User: How can a small helical binder grip a site where greasy and aromatic side chains lie among charges and exposed loop backbone? The target is phosphoglycolate phosphatase from Flavobacterium, and the minibinder has 65 residues.

Target: MSNINELLKTNFKHISFDIWMTLLRSNPEFLYHRTILTRDYFEINQPLEVIAKTINEINQNYNLQNELSETHTHFEIILNQIIGTLKNKNIDIESSLNSTFYKEWELLFLHYPPLFINPETPKIIDSLYSQGKTISLLSNTTLIKGRSLHNYFENIGIANFINFEIYSDECLHYKPSPKIFEQLISKVPQIQTQQIAHTGDSFIADYLGAQRANITGILFQPF

Starting binder: MNWHKELLKVYQNPKLTREQKIKSLKELRQRLKEEGQSPDTKMTKDEVKSMVRTFNEVIDYLESQ

Co-folded model of the target and the binder:
Amino acid sequence: MSNINELLKTNFKHISFDIWMTLLRSNPEFLYHRTILTRDYFEINQPLEVIAKTINEINQNYNLQNELSETHTHFEIILNQIIGTLKNKNIDIESSLNSTFYKEWELLFLHYPPLFINPETPKIIDSLYSQGKTISLLSNTTLIKGRSLHNYFENIGIANFINFEIYSDECLHYKPSPKIFEQLISKVPQIQTQQIAHTGDSFIADYLGAQRANITGILFQPF
Amino acid sequence: MNWHKELLKVYQNPKLTREQKIKSLKELRQRLKEEGQSPDTKMTKDEVKSMVRTFNEVIDYLESQ
Repeated sequence: MSNINELLKTNFKHISFDIWMTLLRSNPEFLYHRTILTRDYFEINQPLEVIAKTINEINQNYNLQNELSETHTHFEIILNQIIGTLKNKNIDIESSLNSTFYKEWELLFLHYPPLFINPETPKIIDSLYSQGKTISLLSNTTLIKGRSLHNYFENIGIANFINFEIYSDECLHYKPSPKIFEQLISKVPQIQTQQIAHTGDSFIADYLGAQRANITGILFQPF
Repeated sequence: MNWHKELLKVYQNPKLTREQKIKSLKELRQRLKEEGQSPDTKMTKDEVKSMVRTFNEVIDYLESQ
């Protein structure tokens, strides 16, 4: 599926969406400014390009690891690994310092918000909702917590069309785990599983993950 | 070309063996890489990388079976 408007023609009663590379893509301004924040906050003596590359590679490694283990790794653990790598030592960032750092990180994220892959996506979500379909989000999270994604959707005025949101940092299960999809199914007990679709861009996390939970998986092509 | 649609046509084909699916997907992945490197391509480097990642996921899955 290359356009989510195709779902308007389906008889599915519940639509679950993956977020990253299905609805949203990263804002380059956020990626740039988070690198500066990281350098300055932790007094890192590395070029910005090295810091940005390290953040990205460690994030991708944790995403792969979490998909294989089907468990969530908290932001604080990922941050410890990033900063420890950039400073060439094992570190344990204090809990209060982590909390303060994430507040600045979240403010940058909301100031340089993610971009819709298709600008029509909010209108299509409204149209799906207006057909009487229920809509959920189901996202693996790493460097952006579910609360920050929820705040974004509230800020742009589409949260009212989203019946519920499931984030791996909140439930502690990671796609393709059947357990995270079972939480989705449990929130719509009145809907038969053959009337539930989950769409996402990952073959393993979304397409196979949905099928393992006995719901319809739709592989999305973002480009 | 709708690359994910062509990928799923191969993956879902009940007449292909696992090894035939792997071979066909590797050929499609190579064509995708070549088209993405063409001077006339409408695809960005990030788009090609994202689509190649999906082919890699399916191929790795089939090879692990």

Advisor: It has to cover the nonpolar groups while giving the polar ones partners. Initially, binder helices 1 and 3 meet the target around Phe203, Tyr207 and the loop ending at Phe223. The structures and binding effects described here, however believable, are computed rather than measured.

User: What do Y11F, S50D and Y61M do together?

Advisor: Predicted affinity decreases sharply. Originally, binder Tyr11 rests on target Phe203, Ser50 on Phe223, and Tyr61 on Phe203, Ile204 and Leu208. The variant cannot be placed reliably, and no single mutation can be blamed.

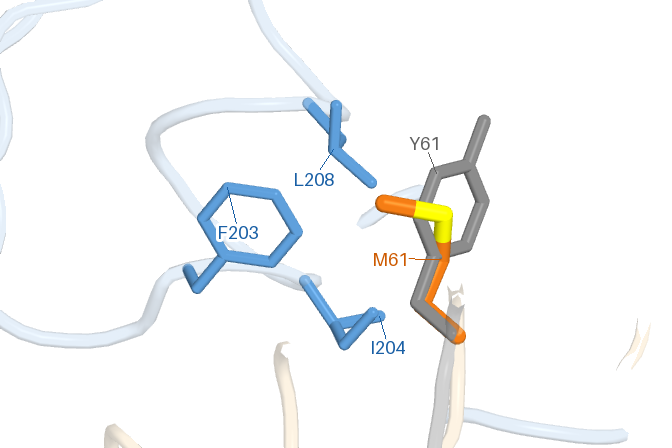
Y61M on the earlier pose beside target Phe203, Ile204 and Leu208, with the old side chain gray, the new orange and target residues blue. Throughout, dashed lines are the polar contacts of just the one model drawn; the text counts only contacts that most of the models share.

User: And H4F, in helix 1?

Advisor: This design ranks higher and becomes the parent sequence, the base for further mutations. Binder His4 hydrogen-bonds to target Phe220 and Gln221, whereas Phe4, in a shifted pose, lies against Phe203, Tyr207 and Leu219. Binder Leu7 and Leu8 also reach Phe203, so added nonpolar burial probably outweighs the lost bonds.

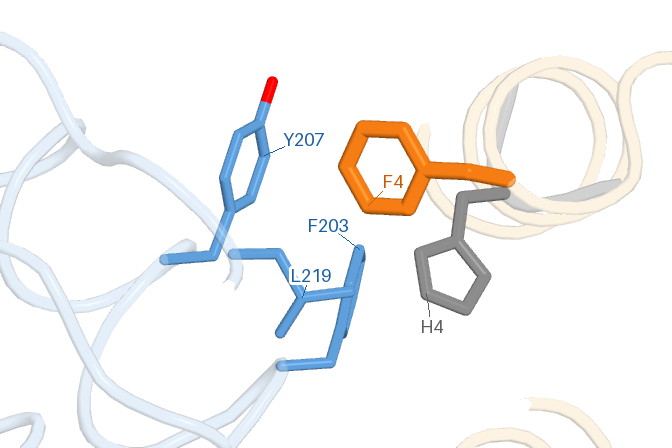
H4F in the new pose, with target Phe203, Tyr207 and Leu219.

User: What about R31Q and K33R in helix 2, with T44A in a loop?

Advisor: Predicted affinity is essentially unchanged, and the parent sequence stays. None of these positions touches the target consistently, before or after.

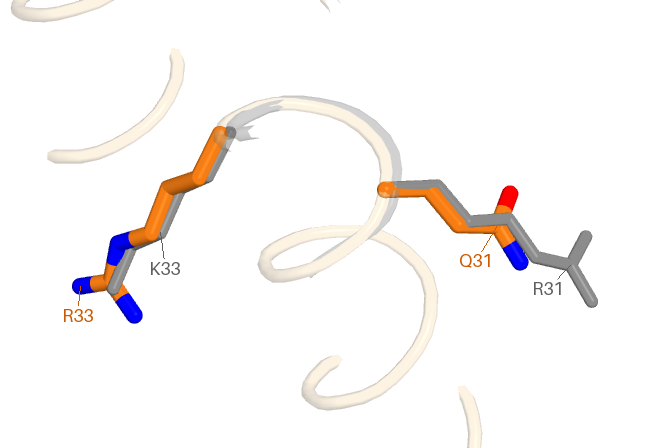
R31Q and K33R, with no target residue close enough to draw.

User: How do V58I, Y61E and S64K fare in helix 3?

Advisor: The modelled interface deteriorates badly, leaving no dependable pose. In the parent sequence, binder Val58 covers target Phe203 and Ile204, binder Tyr61 meets target Leu64, Glu67, Leu68 and Ile204, and binder Ser64 touches target Leu64. Glutamate may suit that greasy, partly acidic patch poorly, though its effect is not isolated.

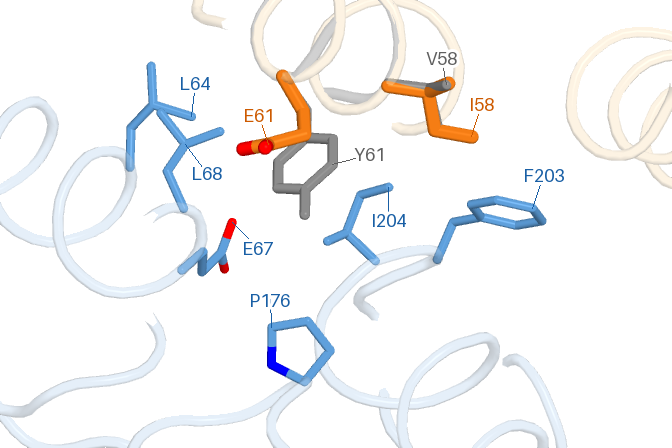
Y61E and V58I on the earlier pose, near target Leu64, Glu67, Leu68, Phe203 and Ile204.

User: What does E47I do alone?

Advisor: It ranks lower. In helix 3, isoleucine leans on target Phe223 just as glutamate does. Binder Ser50 loses its hydrogen bond to the Phe223 backbone, but that also happens without penalty in the design containing R31Q, so the contacts leave the drop unexplained.

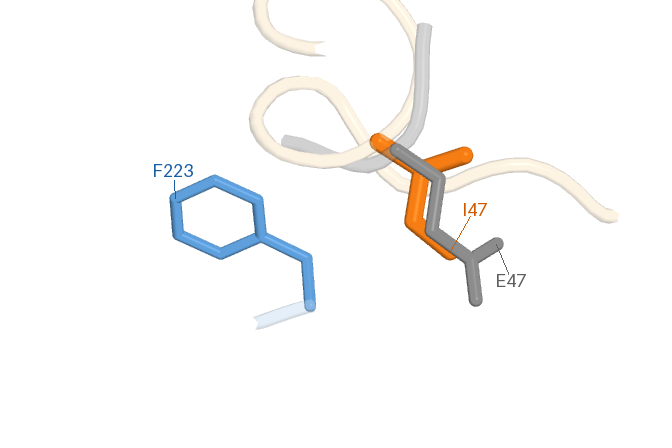
E47I beside target Phe223.

User: And Q12H, in helix 1?

Advisor: Predicted affinity decreases greatly. Binder Gln12 hydrogen-bonds to target Gln211, while His12 bonds to and rests against Tyr207. Elsewhere, binder Tyr11 leaves target Ile204 and other contacts come and go, with no clear cause for so large a loss.

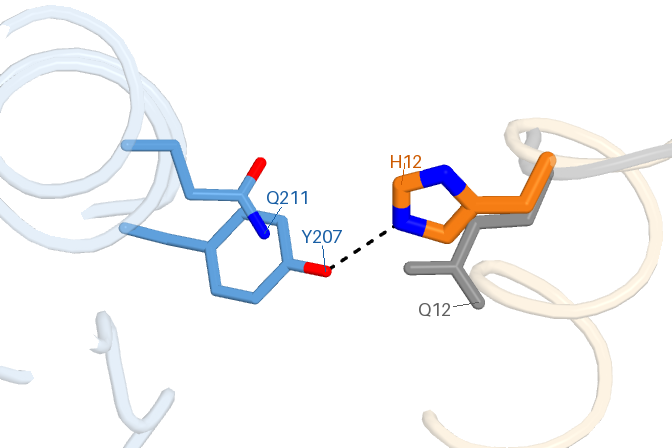
Q12H in the new pose, with target Tyr207 and Gln211.

User: What happens with L7S?

Advisor: The design ranks far lower. Binder Leu7 in helix 1 covers target Phe203, but serine finds no lasting partner. The pose shifts, and binder Phe4 slips from Phe203, Tyr207 and Leu219 to Gln221, suggesting that leucine helps seat this helix.

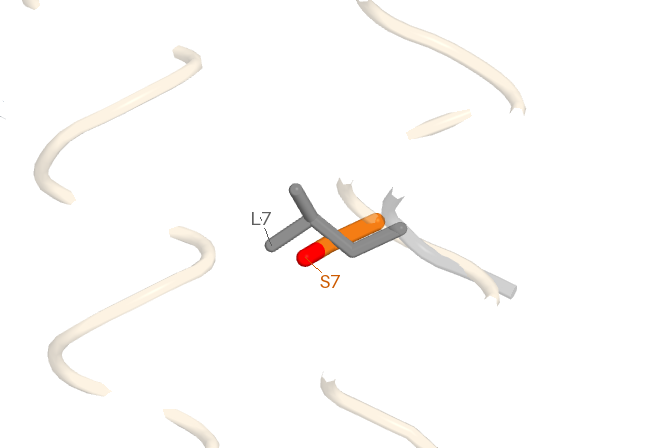
L7S in the new pose, with no target residue within drawing range.

User: How about D46E, E57T and S64M, all in helix 3?

Advisor: The modelled interface deteriorates severely. Beforehand, binder Asp46 touches target Phe223, binder Ser64 touches target Leu64, and binder Glu57 hydrogen-bonds to Ser202 and the backbone of Phe203 and Ile204. Afterwards there is no trustworthy pose to show which change matters.

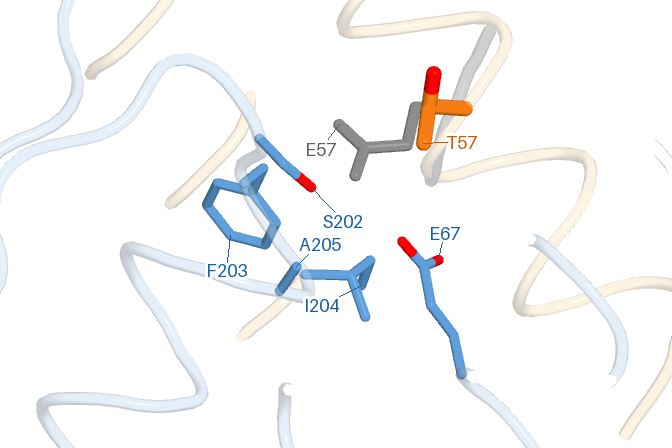
E57T with target Glu67, Ser202, Phe203, Ile204 and Ala205.

User: What comes of T54S?

Advisor: Predicted affinity decreases steeply. Binder Thr54 in helix 3 sits against target Phe203, and with serine the binder's placement becomes uncertain. Serine keeps the hydroxyl but lacks the methyl group, which hints that this small nonpolar contact matters.

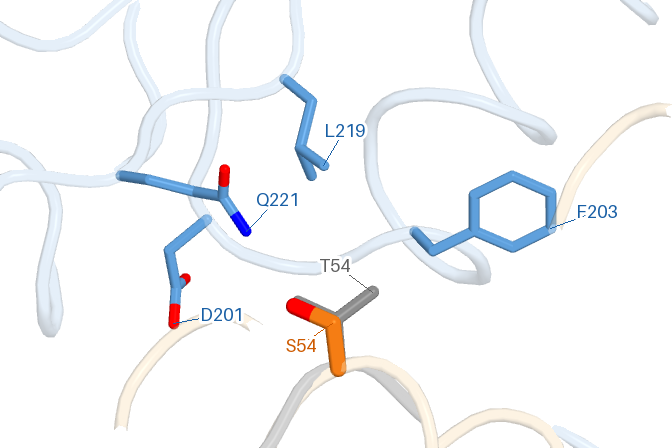
T54S on the earlier pose, among target Asp201, Phe203, Leu219 and Gln221.

User: And N56D, on the same helix?

Advisor: It ranks about level with the parent sequence and is not kept. Neither side chain engages the target steadily, which may be why the added charge is tolerated.

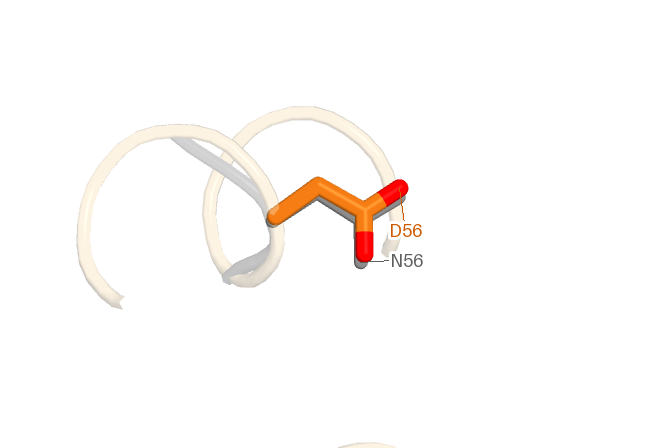
N56D, with no target residue near enough to show.

User: What about T54N?

Advisor: This one ranks much lower. Binder Asn54 gives up threonine's contact with target Phe203 and only grazes Asp201, Leu219 and Gln221. Taken with serine, this suggests that the position needs threonine's branched, partly nonpolar shape.

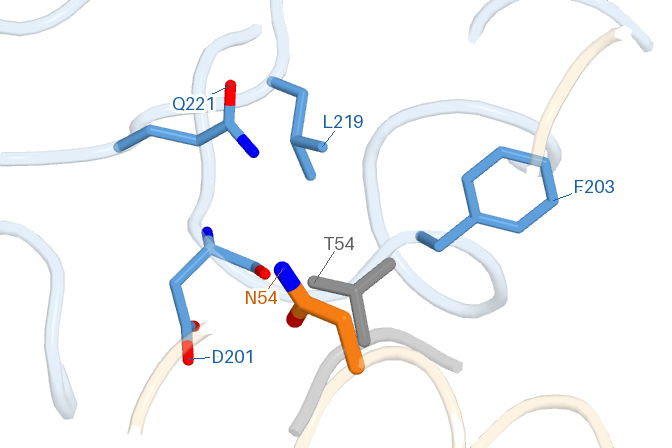
T54N among target Asp201, Phe203, Leu219 and Gln221.

User: How do F4V, E47I and Y61A combine?

Advisor: Predicted affinity decreases heavily, and no credible pose emerges. The parent sequence sets Phe4 against target Phe203, Tyr207 and Leu219, Glu47 against Phe223, and Tyr61 against the patch around Ile204. Shrinking two aromatic side chains plausibly removes too much buried surface, but the three effects cannot be separated.

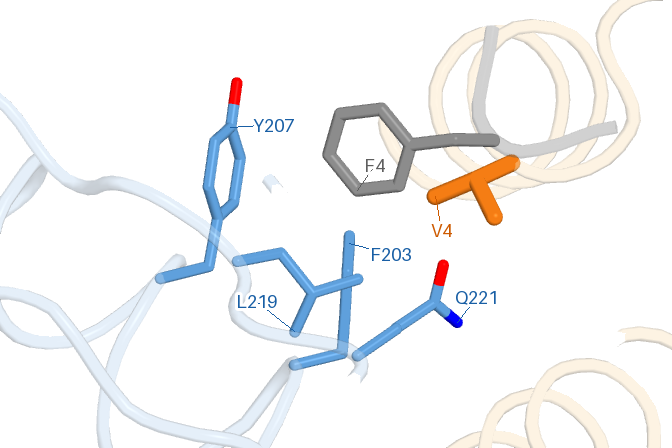
F4V on the earlier pose, with target Phe203, Tyr207, Leu219 and Gln221.

User: What does E47F do?

Advisor: The modelled interface deteriorates. Binder Glu47 lies against target Phe223, whereas Phe47 hardly brushes it. Putting one ring near another evidently does not ensure that they stack.

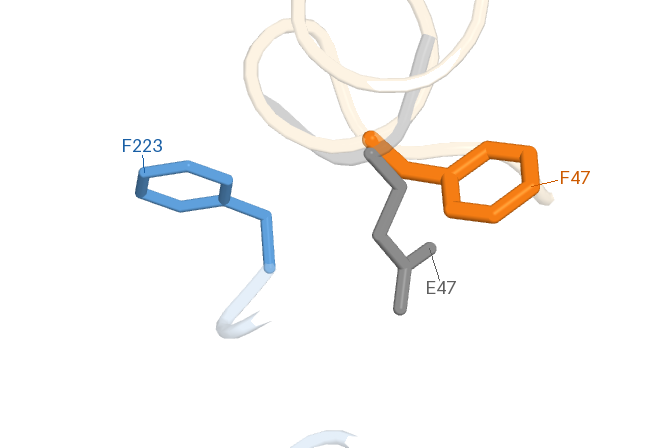
E47F beside target Phe223.

User: And E57T by itself?

Advisor: Predicted affinity holds about steady, and the parent sequence stays. In a different pose, binder Thr57 touches target Leu64, giving up glutamate's hydrogen bonds around Ser202 but also escaping the like charge of target Glu67. These effects may cancel. E57T alone therefore does not account for the loss seen with D46E and S64M.

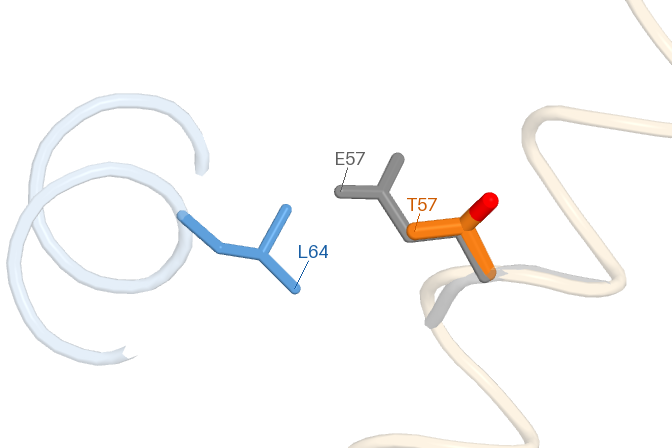
E57T in the new pose, beside target Leu64.

User: What happens with Q12H, T44A and E47I together?

Advisor: The modelled interface improves greatly, and all three mutations enter the parent sequence. The pose shifts, and binder Ile47 nestles among target Met21, Pro222 and Phe223, where glutamate meets only Phe223. Binder His12 hydrogen-bonds to Tyr207 in place of glutamine's bond to Gln211, and Ala44, at a previously unengaged position, skims target Arg25. Binder Trp3 gains Gln221, Phe4 moves from Phe203 and Tyr207 toward Phe220, and Leu7 leaves Phe203.

Q12H and E47I each rank lower alone, so the benefit seems to depend on the combination, perhaps because the shifted pose gives isoleucine a nonpolar niche.

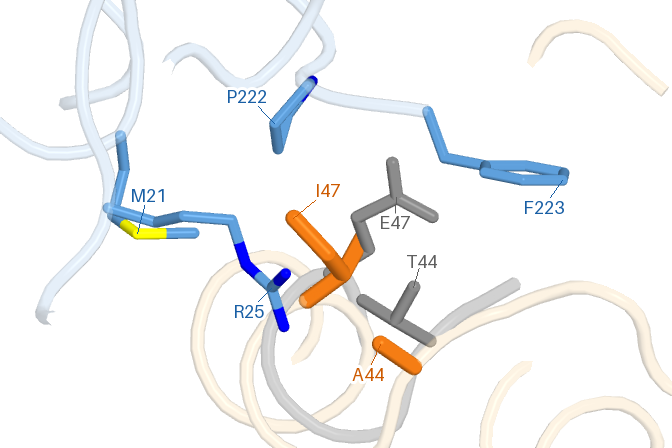
E47I and T44A in the new pose, with target Met21, Arg25, Pro222 and Phe223.

User: How does F4L fare?

Advisor: It ranks far lower. Binder Phe4 spans target Leu219 through Pro222 and makes a backbone hydrogen bond to Gln221, while leucine only touches Leu219 and Gln221. Binder Trp3 also loses Gln221, and Leu8 loses Leu219. The broad ring probably holds helix 1 in place in a way that leucine cannot.

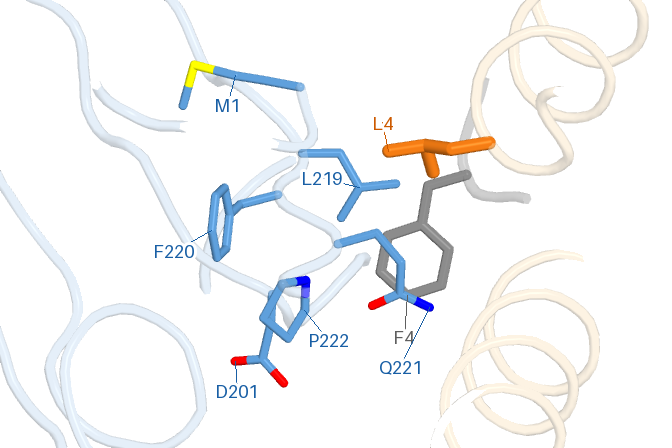
F4L with target Leu219, Phe220, Gln221 and Pro222.

User: And I47E, M51L and R53N, in helix 3?

Advisor: Predicted affinity decreases markedly. In the parent sequence, Ile47 fills its niche, Met51 lies on target Gln221 and Pro222, and Arg53 forms a salt bridge with target Asp201. The variant sits differently, with none of the replacements in stable contact. Lost packing and lost charge pairing could both contribute.

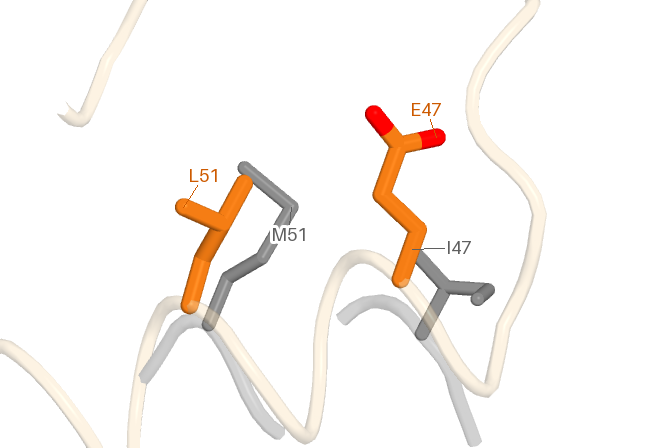
I47E and M51L in the new pose, with no target residue close enough to draw.

User: Which design ranks highest overall?

Advisor: The one carrying H4F, Q12H, T44A and E47I, which ranks far above the start and has a confidently predicted interface.

Its sequence: MNWFKELLKVYHNPKLTREQKIKSLKELRQRLKEEGQSPDTKMAKDIVKSMVRTFNEVIDYLESQ

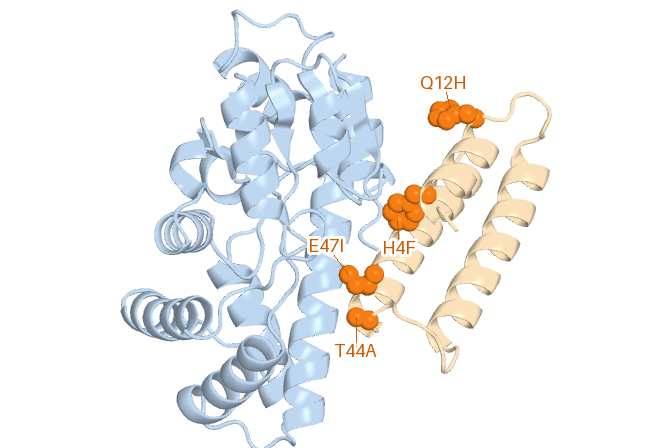
The whole complex, with the target pale blue, the binder pale orange, and H4F, Q12H, T44A and E47I as orange spheres.

User: What does this target want from a binder?

Advisor: The predictions favor two helices with closely fitted nonpolar side chains and polar partners around them. On binder helix 1, that means an aromatic Phe4 along target Leu219 to Pro222, Trp3 at Gln221, Leu8 and His12 at Tyr207, and Tyr11 on Phe203.

On binder helix 3, they favor greasy Ile47 and Met51 against the target's terminal loop, threonine at position 54, and Val58 and Tyr61 over the Phe203 patch. Binder Asp46 and Arg53 pair with target Arg25 and Asp201, while Glu57 bonds to Ser202, though threonine there is tolerated in an earlier parent sequence.

The predictions disfavor shrinking binder Phe4, putting serine at position 7, and putting serine or asparagine at 54. Every design replacing Tyr61 also ranks far lower, though always alongside other mutations. His12 and Ile47 are favored together with Ala44, and neither is favored alone.